# Designing a minibinder against a bacterial GNAT family N-acetyltransferase

The target is a bacterial N-acetyltransferase of the GNAT family: MHYVVEQDGLLLSTDPAQLDRAWLFHELSEEAYWSPGLPAERFDSMLQHSLCFGLYRNGVQLGFARAVTDYATFAYLADVVVRAECRGQGLGQWMMQGVLAHPRLQQLRRMMLVTRDAHTLYRRFGFEATAAPANVMEKRDLSLYRQA

The starting binder has 75 residues: MFKQKNFIIELDDGKEYELVVFNDENELVIPIESRVDEDTIRLRRYNFPIKGALSDEEIIEKAKKIVKKVAPELQ

The predicted pose of the binder on its target:
Amino acid sequence: MHYVVEQDGLLLSTDPAQLDRAWLFHELSEEAYWSPGLPAERFDSMLQHSLCFGLYRNGVQLGFARAVTDYATFAYLADVVVRAECRGQGLGQWMMQGVLAHPRLQQLRRMMLVTRDAHTLYRRFGFEATAAPANVMEKRDLSLYRQA
Amino acid sequence: MFKQKNFIIELDDGKEYELVVFNDENELVIPIESRVDEDTIRLRRYNFPIKGALSDEEIIEKAKKIVKKVAPELQ
């Protein structure tokens, strides 16, 4: 089952066949500050195991978001990106409205994300800094995407 | 902050439509299901700029106008 939202030539779609994989891989492996060096095999795996949203205009992909989720209790929102030349036009907000309205992402006890500099965008959708940051723990391997 | 709320819209002929509406202080967003394929849920989104919060009654009136305009297309 695919999910499509459209308005005035903009399209948000969860059909993985529509993704511009070359553009998205370049964006995540080379441009995004959070995932430089993402290897192709890991990129393929993340697409297979995520609910992926593509943002399009006239058949050209302008953005992407993905949710890692059990569709019942929890979702982690990741890799929210808009094509650099299209930023500042409200597309991130337009995309987030569609993502958060997805019928299978309703009534989750928790939706989480990590952001360096987009707090204003996410605050509009009810995201806030955790009330108890000491309760959030992570295990990191920062060398994982080093050049092989 | 965008809030999500369900509204039931009753037209003059007694037909009822359940709509999921989103709004904040600047914008009212009304997504209306336009077509249901066996493998695709498809929504068409309508946005209206607003100044400040609208009452439920004001939201219902705007939604009724949209539903009346587009209902023939959705049948």
């Amino acid at each position: 089952m695919h999910y499509v939202v459209e308005q005035d030539g903009l399209l948000l779609s969860t059909d993985p066949a529509q993704l511009d994989r070359a553009w998205l891989f370049h964006e995540l492996s080379e441009e995004a500050y959070w995932s430089p060096g993402l290897p192709a095999e890991r990129f393929d795996s993340m697409l297979q195991h995520s609910l992926c949203f593509g943002l399009y205009r006239n058949g050209v992909q302008l953005g992407f978001a993905r949710a890692v989720t059990d569709y019942a209790t929890f979702a982690y929102l990741a890799d929210v990106v808009v094509r650099a030349e299209c930023r500042g036009q409200g597309l991130g907000q337009w995309m987030m409205q569609g993502v958060l309205a997805h019928p299978r992402l309703q009534q989750l006890r928790r939706m989480m994300l990590v952001t360096r500099d987009a707090h204003t965008l996410y605050r509009r959708f009810g995201f806030e800094a955790t009330a108890a940051p000491a309760n959030v723990m992570e295990k990191r391997d920062l060398s994982l995407y080093r050049q092989a | 902050m965008f809030k999500q709320k369900n509204f039931i819209i009753e037209l003059d002929d007694g037909k009822e439509y359940e709509l999921v509406v989103f709004n904040d202080e600047n914008e009212l967003v009304i997504p209306i299901e336009s077509r249901v394929d066996e493998d695709t849920i498809r929504l068409r989104r309508y946005n209206f700029p607003i100044k400040g919060a609208l009452s439920d009654e004001e939201i219902i009136e705007k939604a009724k106008k949209i539903v009346k305009k587009v209902a023939p297309e959705l049948q």

The site includes the target's N-terminal segment, M1 to Q7, and a mostly helical surface bearing Q93, W94, Q97, L100, A101, P103, Q106 and R123 to G126. Binder strand 4 pairs with the target's N-terminal strand through backbone hydrogen bonds, while the binder's own N-terminus rests near target R124 and F125.

Every structure and binding effect here comes from a prediction model, so treat each as a plausible estimate that nobody has measured. Each mutant is built on the reference, the best design so far, and compared with it. Changed positions always belong to the binder.

## The paired strand and its flanks

We begin with F to S at position 22 and R to K at position 42. Predicted binding is essentially unchanged, and the reference stays. In the starting design, binder F22 on strand 2 touches target A101, while binder R42 on strand 4 lies against target V4 and forms a salt bridge with E6. Lysine keeps the charge and serine gives up the ring, but the mutant's pose is too uncertain to show what either does.

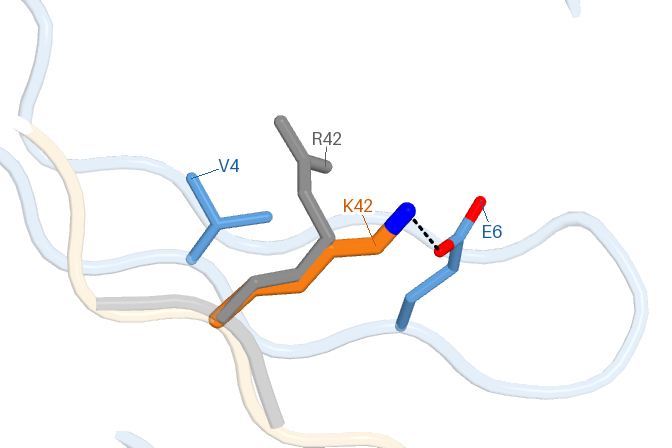
R to K at position 42 beside target V4 and E6, with the old side chain gray, the new one orange and target residues blue. Only one of the repeated predictions is pictured each time, with dashes for its possible hydrogen bonds; the discussion ignores those that don't recur across predictions.

Changing F to L at position 2 and R to D at position 44 is predicted to weaken binding. Binder F2, in the N-terminal loop, rests on target Q93 and F125, and binder R44 just grazes target E6. The mutant cannot be placed reliably, though a smaller hydrophobe and an acid near E6 are both plausible liabilities.

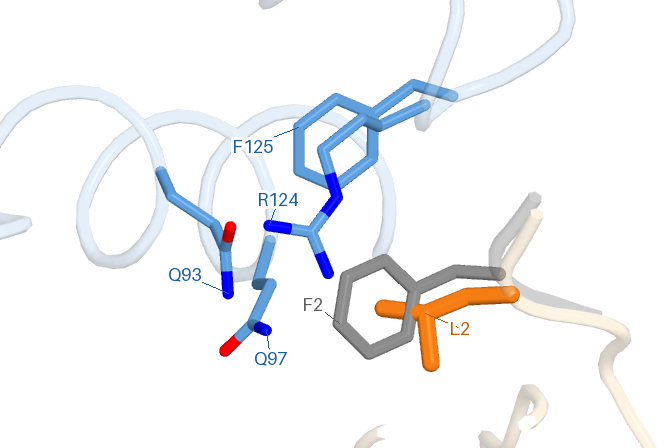
F to L at position 2, overlaid on the earlier pose, with target Q93, Q97, R124 and F125.

With R to M at position 42 and R to D at position 45, the mutant comes out behind in the prediction. Binder R45, on strand 4, lies along target V5, Q7, W94 and Q97, hydrogen bonding to Q97 and the W94 backbone. Aspartate probably lacks that reach, and methionine cannot form a salt bridge with target E6. No dependable pose emerges to check either idea.

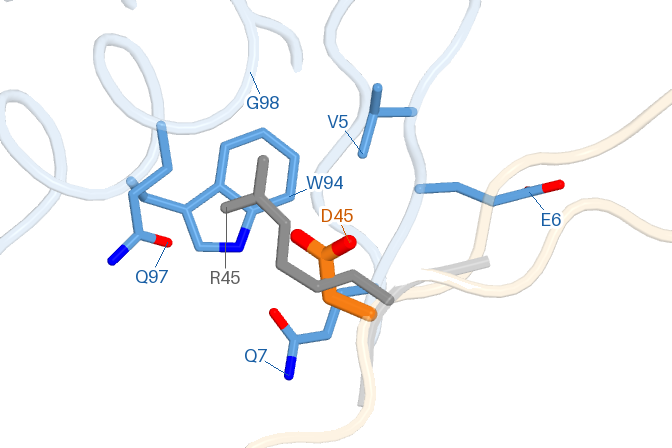
R to D at position 45, overlaid on the earlier pose, with target V5, Q7, W94 and Q97.

The predicted effect of F to Y at position 22 with R to Y at position 45 is negative. Tyrosine adds a hydroxyl to the ring facing target A101 and replaces the flexible arginine with a rigid group. Again the pose is uncertain, so the cause remains open.

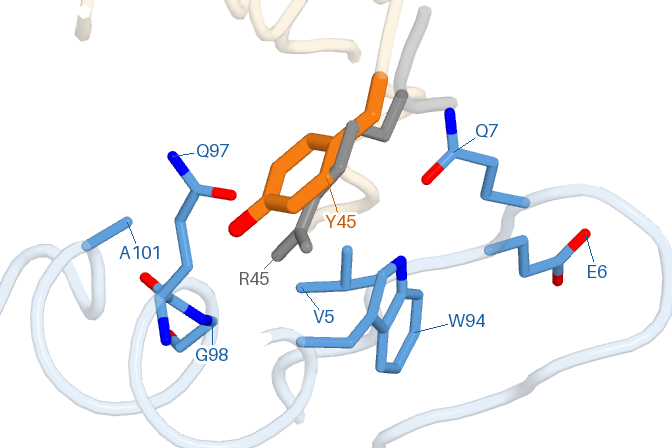
R to Y at position 45 near target V5, Q7, W94 and Q97.

## The neighboring strands and the loop before strand 4

P to L at position 31 is predicted to strengthen binding greatly, and this mutant becomes the reference. The proline, on strand 3, has no stable contact with the target, whereas leucine packs against target V5. Binder V20 now reaches target A101, F22 meets target Q97, and Q4 bonds to the target's L100 backbone, although R45 loses its bond to the target's W94 backbone.

Leucine supplies hydrophobic surface and restores the backbone NH that proline lacks. A more regular sheet could explain why the effects spread beyond one residue.

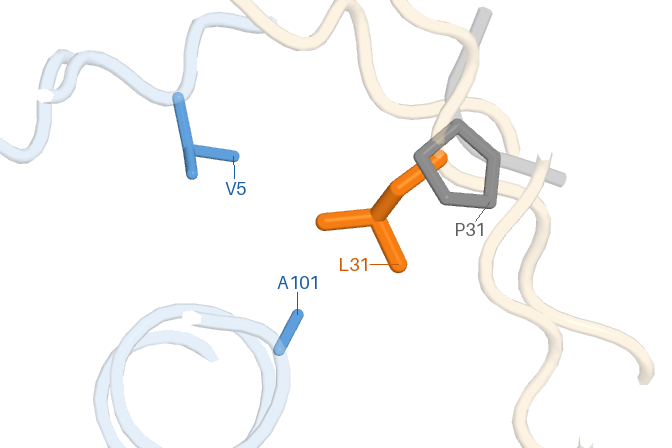
P to L at position 31 with target V5 and A101.

E to P at position 18 makes no real difference to the prediction and is not kept. Neither residue at this strand 2 position holds a contact with the target.

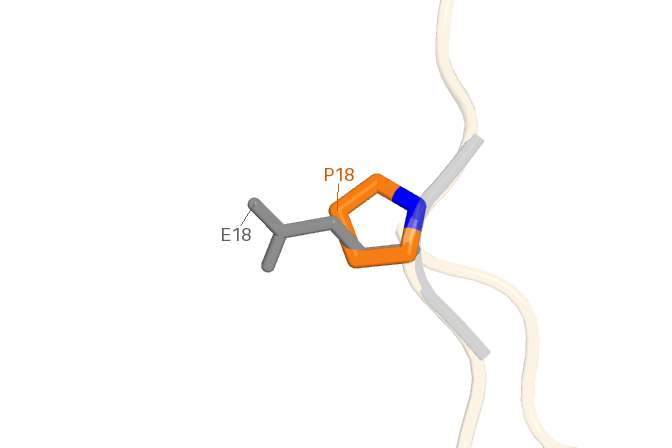
E to P at position 18, with no target residue close enough to draw.

The mutant with L to V at position 19 and T to V at position 40 is expected to be a stronger binder, and both changes carry forward. Position 19, on strand 2, stays clear of the target. At loop position 40, valine touches target V4 as threonine does, but with a methyl in place of the hydroxyl, which may suit that nonpolar partner.

Binder R44 trades its salt bridge with target E6 for simple packing, and binder E27 loses a hydrogen bond to target Q93. We cannot tell which change supplies the gain.

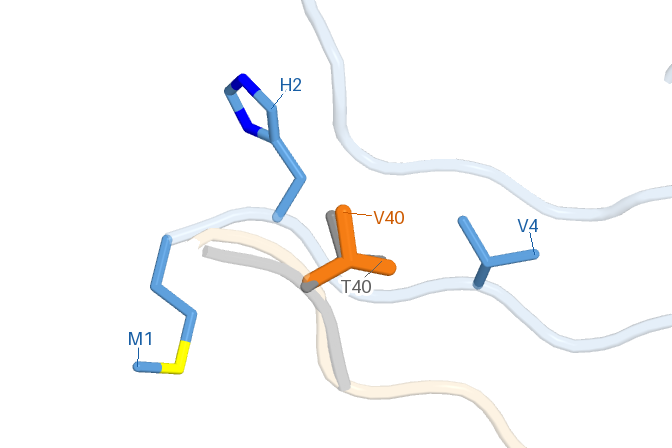
T to V at position 40 beside target M1, H2 and V4.

## Side chains facing the target's helices

R to F at position 45 leaves predicted binding about level, so arginine stays. In this reference, arginine hydrogen bonds to target Q7 and Q97 and packs on Q7 and W94. Phenylalanine gives up those side-chain bonds but covers target V5, Q7, W94 and Q97, and the backbone pairing with E6 survives. In this background, packing seems to compensate.

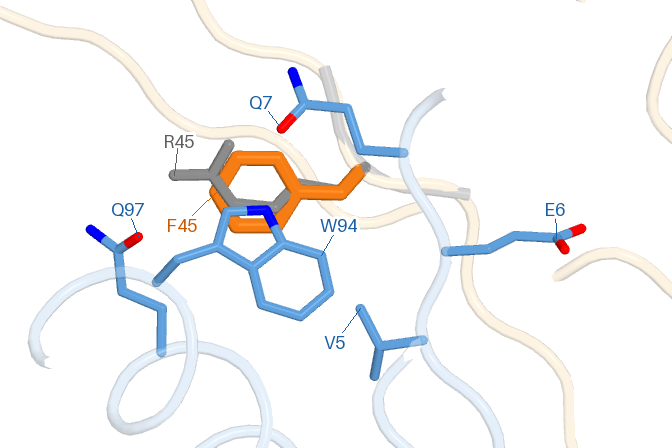
R to F at position 45 among target V5, Q7, W94 and Q97.

For F to Y at position 2, the predicted effect is neutral, and the reference holds. The ring keeps its contacts with target Q93, R124 and F125, and tyrosine adds hydrogen bonds to Q93 and Q97. Such bonds may do little more than replace those the groups would make with water.

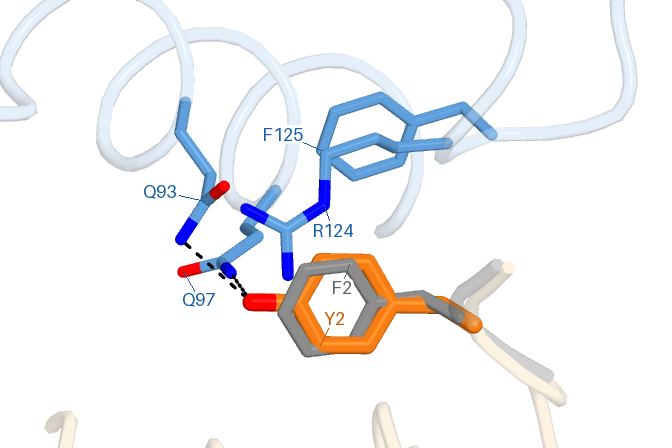
F to Y at position 2 with target Q93, Q97, R124 and F125.

Together, N to D at position 6 and D to E at position 39 are predicted to diminish binding. Binder N6, on strand 1, hydrogen bonds to target Q106, while aspartate, lacking the amide donor, only brushes it. Loop position 39 keeps its backbone bond to target H2, but binder I41 loses touch with target P103. The lost amide is a reasonable suspect, though it is not tested alone.

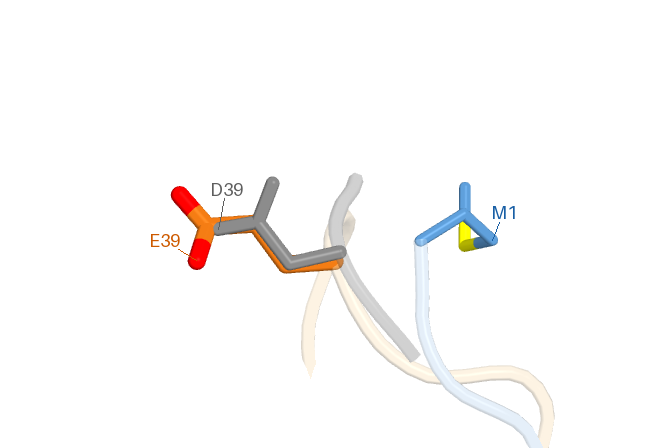
D to E at position 39 near target M1.

Q to L at position 4 with R to I at position 45 comes out far behind in the prediction. Binder Q4, on strand 1, hydrogen bonds to target Q106 and the L100 backbone, whereas leucine merely packs on L100. Isoleucine covers target V5, Q7 and W94 but loses arginine's bond to Q97. Binder L31 also separates from target V5, and binder M1 from target R124. The new nonpolar contacts apparently cannot repay these losses.

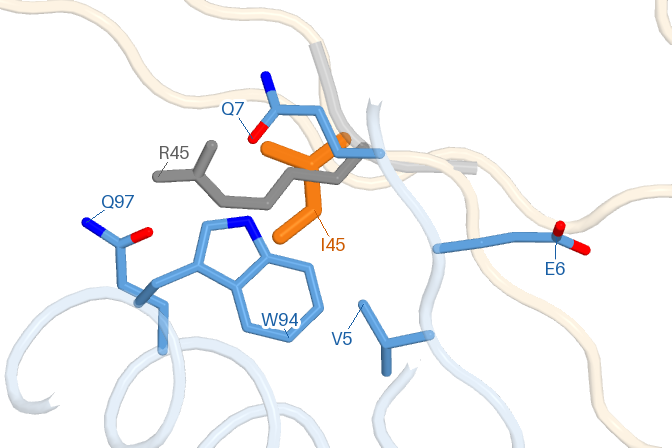
R to I at position 45 with target V5, Q7, W94 and Q97.

Binding is predicted to weaken sharply with Q to H at position 4 and F to H at position 22. Histidine at 4 touches target L100 without reproducing glutamine's hydrogen bonds. Binder F22 spans target Q97, L100 and F125, but the smaller, more polar histidine retains only Q97. Binder M1 and F2 lose packing too, suggesting that this whole flank loosens.

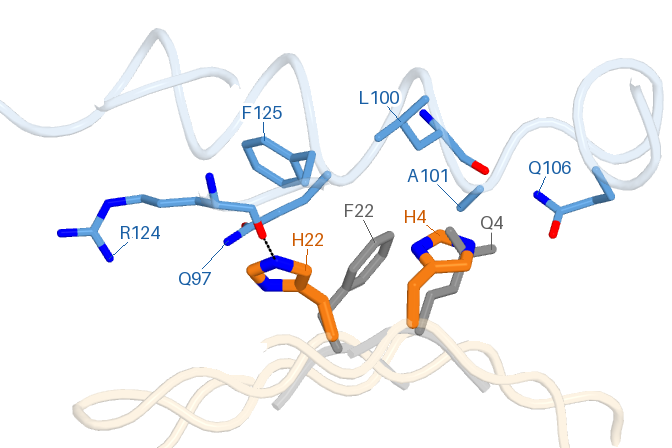
F to H at position 22 and Q to H at position 4, with target Q97, L100, Q106 and F125.

## The binder's loops and the sheet face

E to G at position 25 with V to N at position 70 is predicted to boost binding, giving a new reference. Both are loop positions without stable target contacts, before or after. Binder R44 regains its salt bridge with target E6, while binder Q4 and D39 lose their bonds to the target backbone at L100 and H2, respectively. These shifts do not explain the gain. Glycine and asparagine often suit turns, so the benefit may lie in the binder's fold.

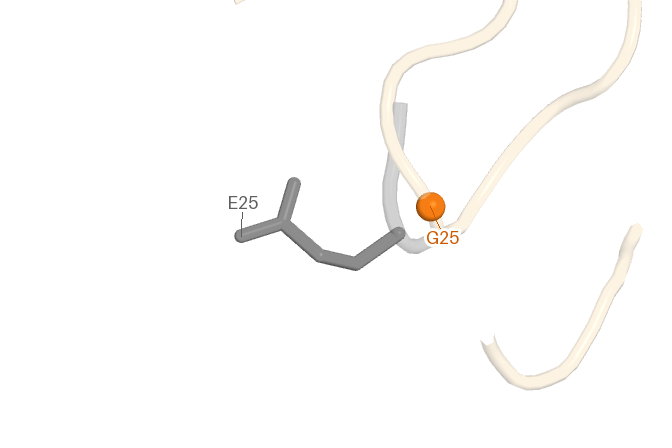
E to G at position 25, with no target residue near enough to show.

Made on this reference, R to F at position 45 is expected to give a much weaker binder. As before, the ring exchanges hydrogen bonds to target Q7 and Q97 for broader packing. Binder M1 loses target G126, but other contacts return, so the contacts do not account for the size of the drop. A change that is neutral in one background need not be neutral in another.

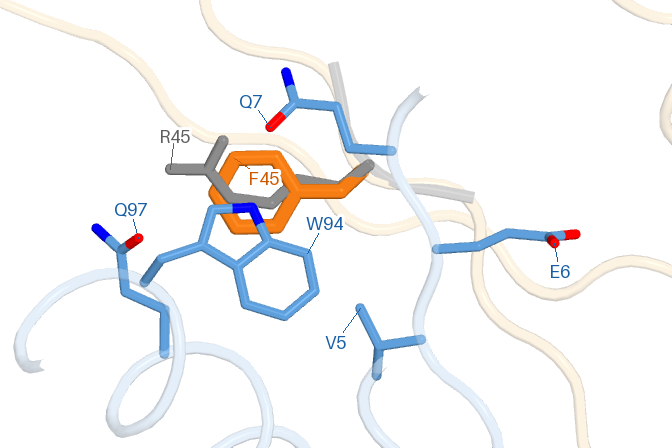
R to F at position 45, shown with target V5, Q7, W94 and Q97.

The predicted effect of F to M at position 22 with L to V at position 31 is strongly negative. Methionine keeps target Q97 and L100 and adds A101, but misses F125. The shorter valine hardly reaches target V5. Binder L43 also loses target V5, and binder I41 loses target Y3 and P103, consistent with a hydrophobic cluster loosening.

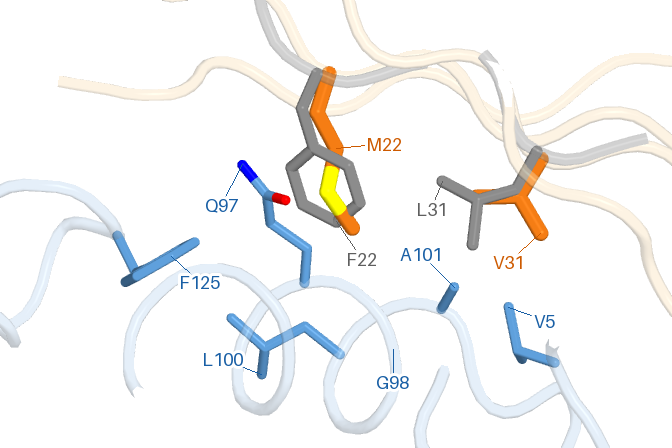
F to M at position 22 and L to V at position 31, with target V5, Q97, L100, A101 and F125.

F to I at position 22 with R to H at position 44 falls behind in the prediction. Isoleucine touches target Q97 but no longer L100 or F125, and the mostly uncharged histidine meets target E6 without a salt bridge. Binder N6, V20 and V29 lose contacts as well. Either change could be responsible.

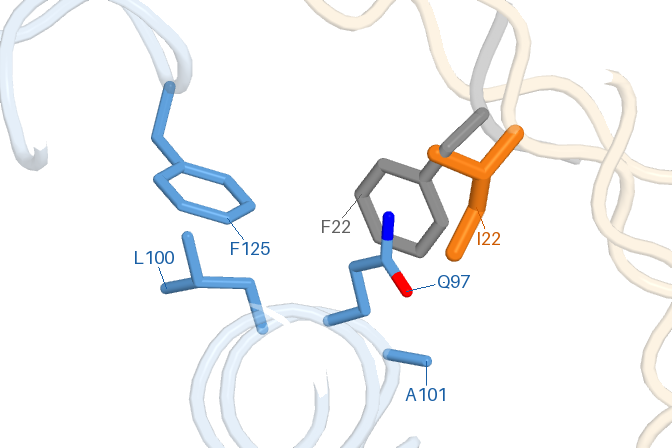
F to I at position 22 facing target Q97, L100, A101 and F125.

Changing D to N at position 37 and E to K at position 61 is predicted to weaken binding. Neither the loop position 37 nor the helical position 61 engages the target steadily. The binder becomes more positive, but the contacts offer no explanation.

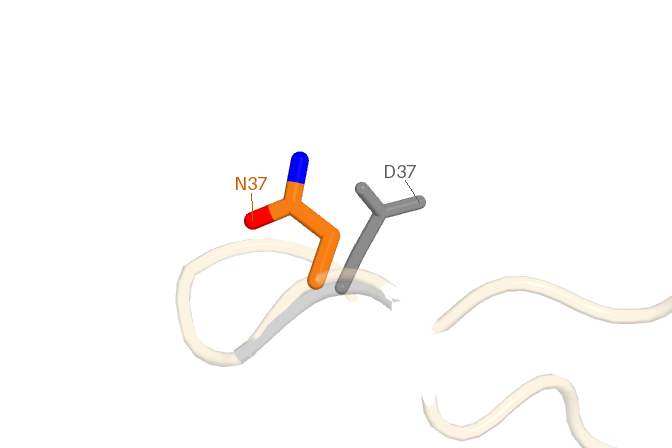
D to N at position 37, with no target residue within drawing range.

## Back along the paired strand

With L to Y at position 43 and R to L at position 45, we expect a weaker binder. Binder L43, on strand 4, packs on target Y3 and V5, while the bulkier tyrosine keeps only Y3. Leucine at 45 reaches target V5 but cannot hydrogen bond through its side chain to Q7 or Q97. The backbone pairing persists, which points to side-chain fit, and a new salt bridge from binder D24 to target R124 does not make up the difference.

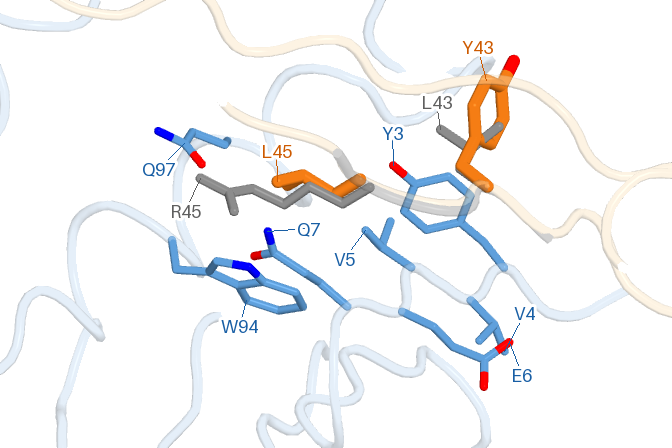
R to L at position 45 and L to Y at position 43, with target Y3, V5, Q7, W94 and Q97.

N to M at position 6 with L to V at position 43 is predicted to diminish binding. Methionine loses asparagine's hydrogen bond to target Q106 and finds no replacement. Valine preserves the backbone pairing and the packing on target Y3 and V5, though binder I41 loses target P103. Both mutants that remove binder N6 share these losses, but each carries another change.

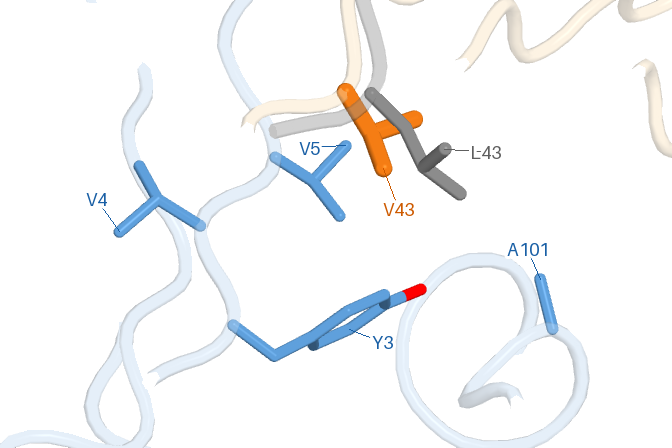
L to V at position 43 with target Y3, V4, V5 and A101.

## What the target asks of a binder

The best design overall carries P to L at position 31, L to V at 19, T to V at 40, E to G at 25 and V to N at 70. It comes out far ahead of the start in the prediction, with a confidently modelled interface.

Its sequence is: MFKQKNFIIELDDGKEYEVVVFNDGNELVILIESRVDEDVIRLRRYNFPIKGALSDEEIIEKAKKIVKKNAPELQ

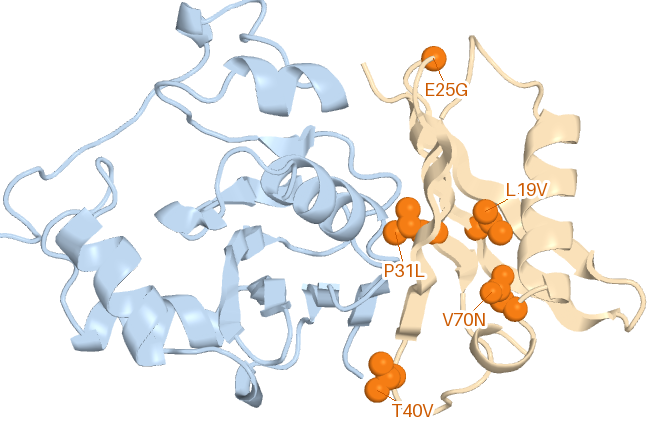
The whole final complex, with the target pale blue, the binder pale orange and side chains that differ from the start as orange spheres.

The predictions favor a binder strand that pairs with the target backbone at H2, V4 and E6, backed by well-fitted hydrophobes. Binder V40 covers target V4, binder I41 and L43 cover target Y3, and L43 joins L31 on target V5. Leucine at 31 has the clearest support, since it gives a large predicted gain on its own.

On the helical side, the predictions favor aromatic rings at binder positions 2 and 22 against target F125 and its neighbors, and amides at 4 and 6 for target Q106. Binder R42 and R44 complement target E6, while R45 combines packing on target W94 with hydrogen bonds to Q7 and Q97. Most of these preferences rest on paired changes and are less certain.

The predictions argue against proline at 31, against shrinking the side chains at 22 and 31 together, and against trading the polar contacts at 4, 6 and 45 for nonpolar bulk. Extra hydrogen bonds alone do not guarantee a predicted gain, and positions away from the target can still matter.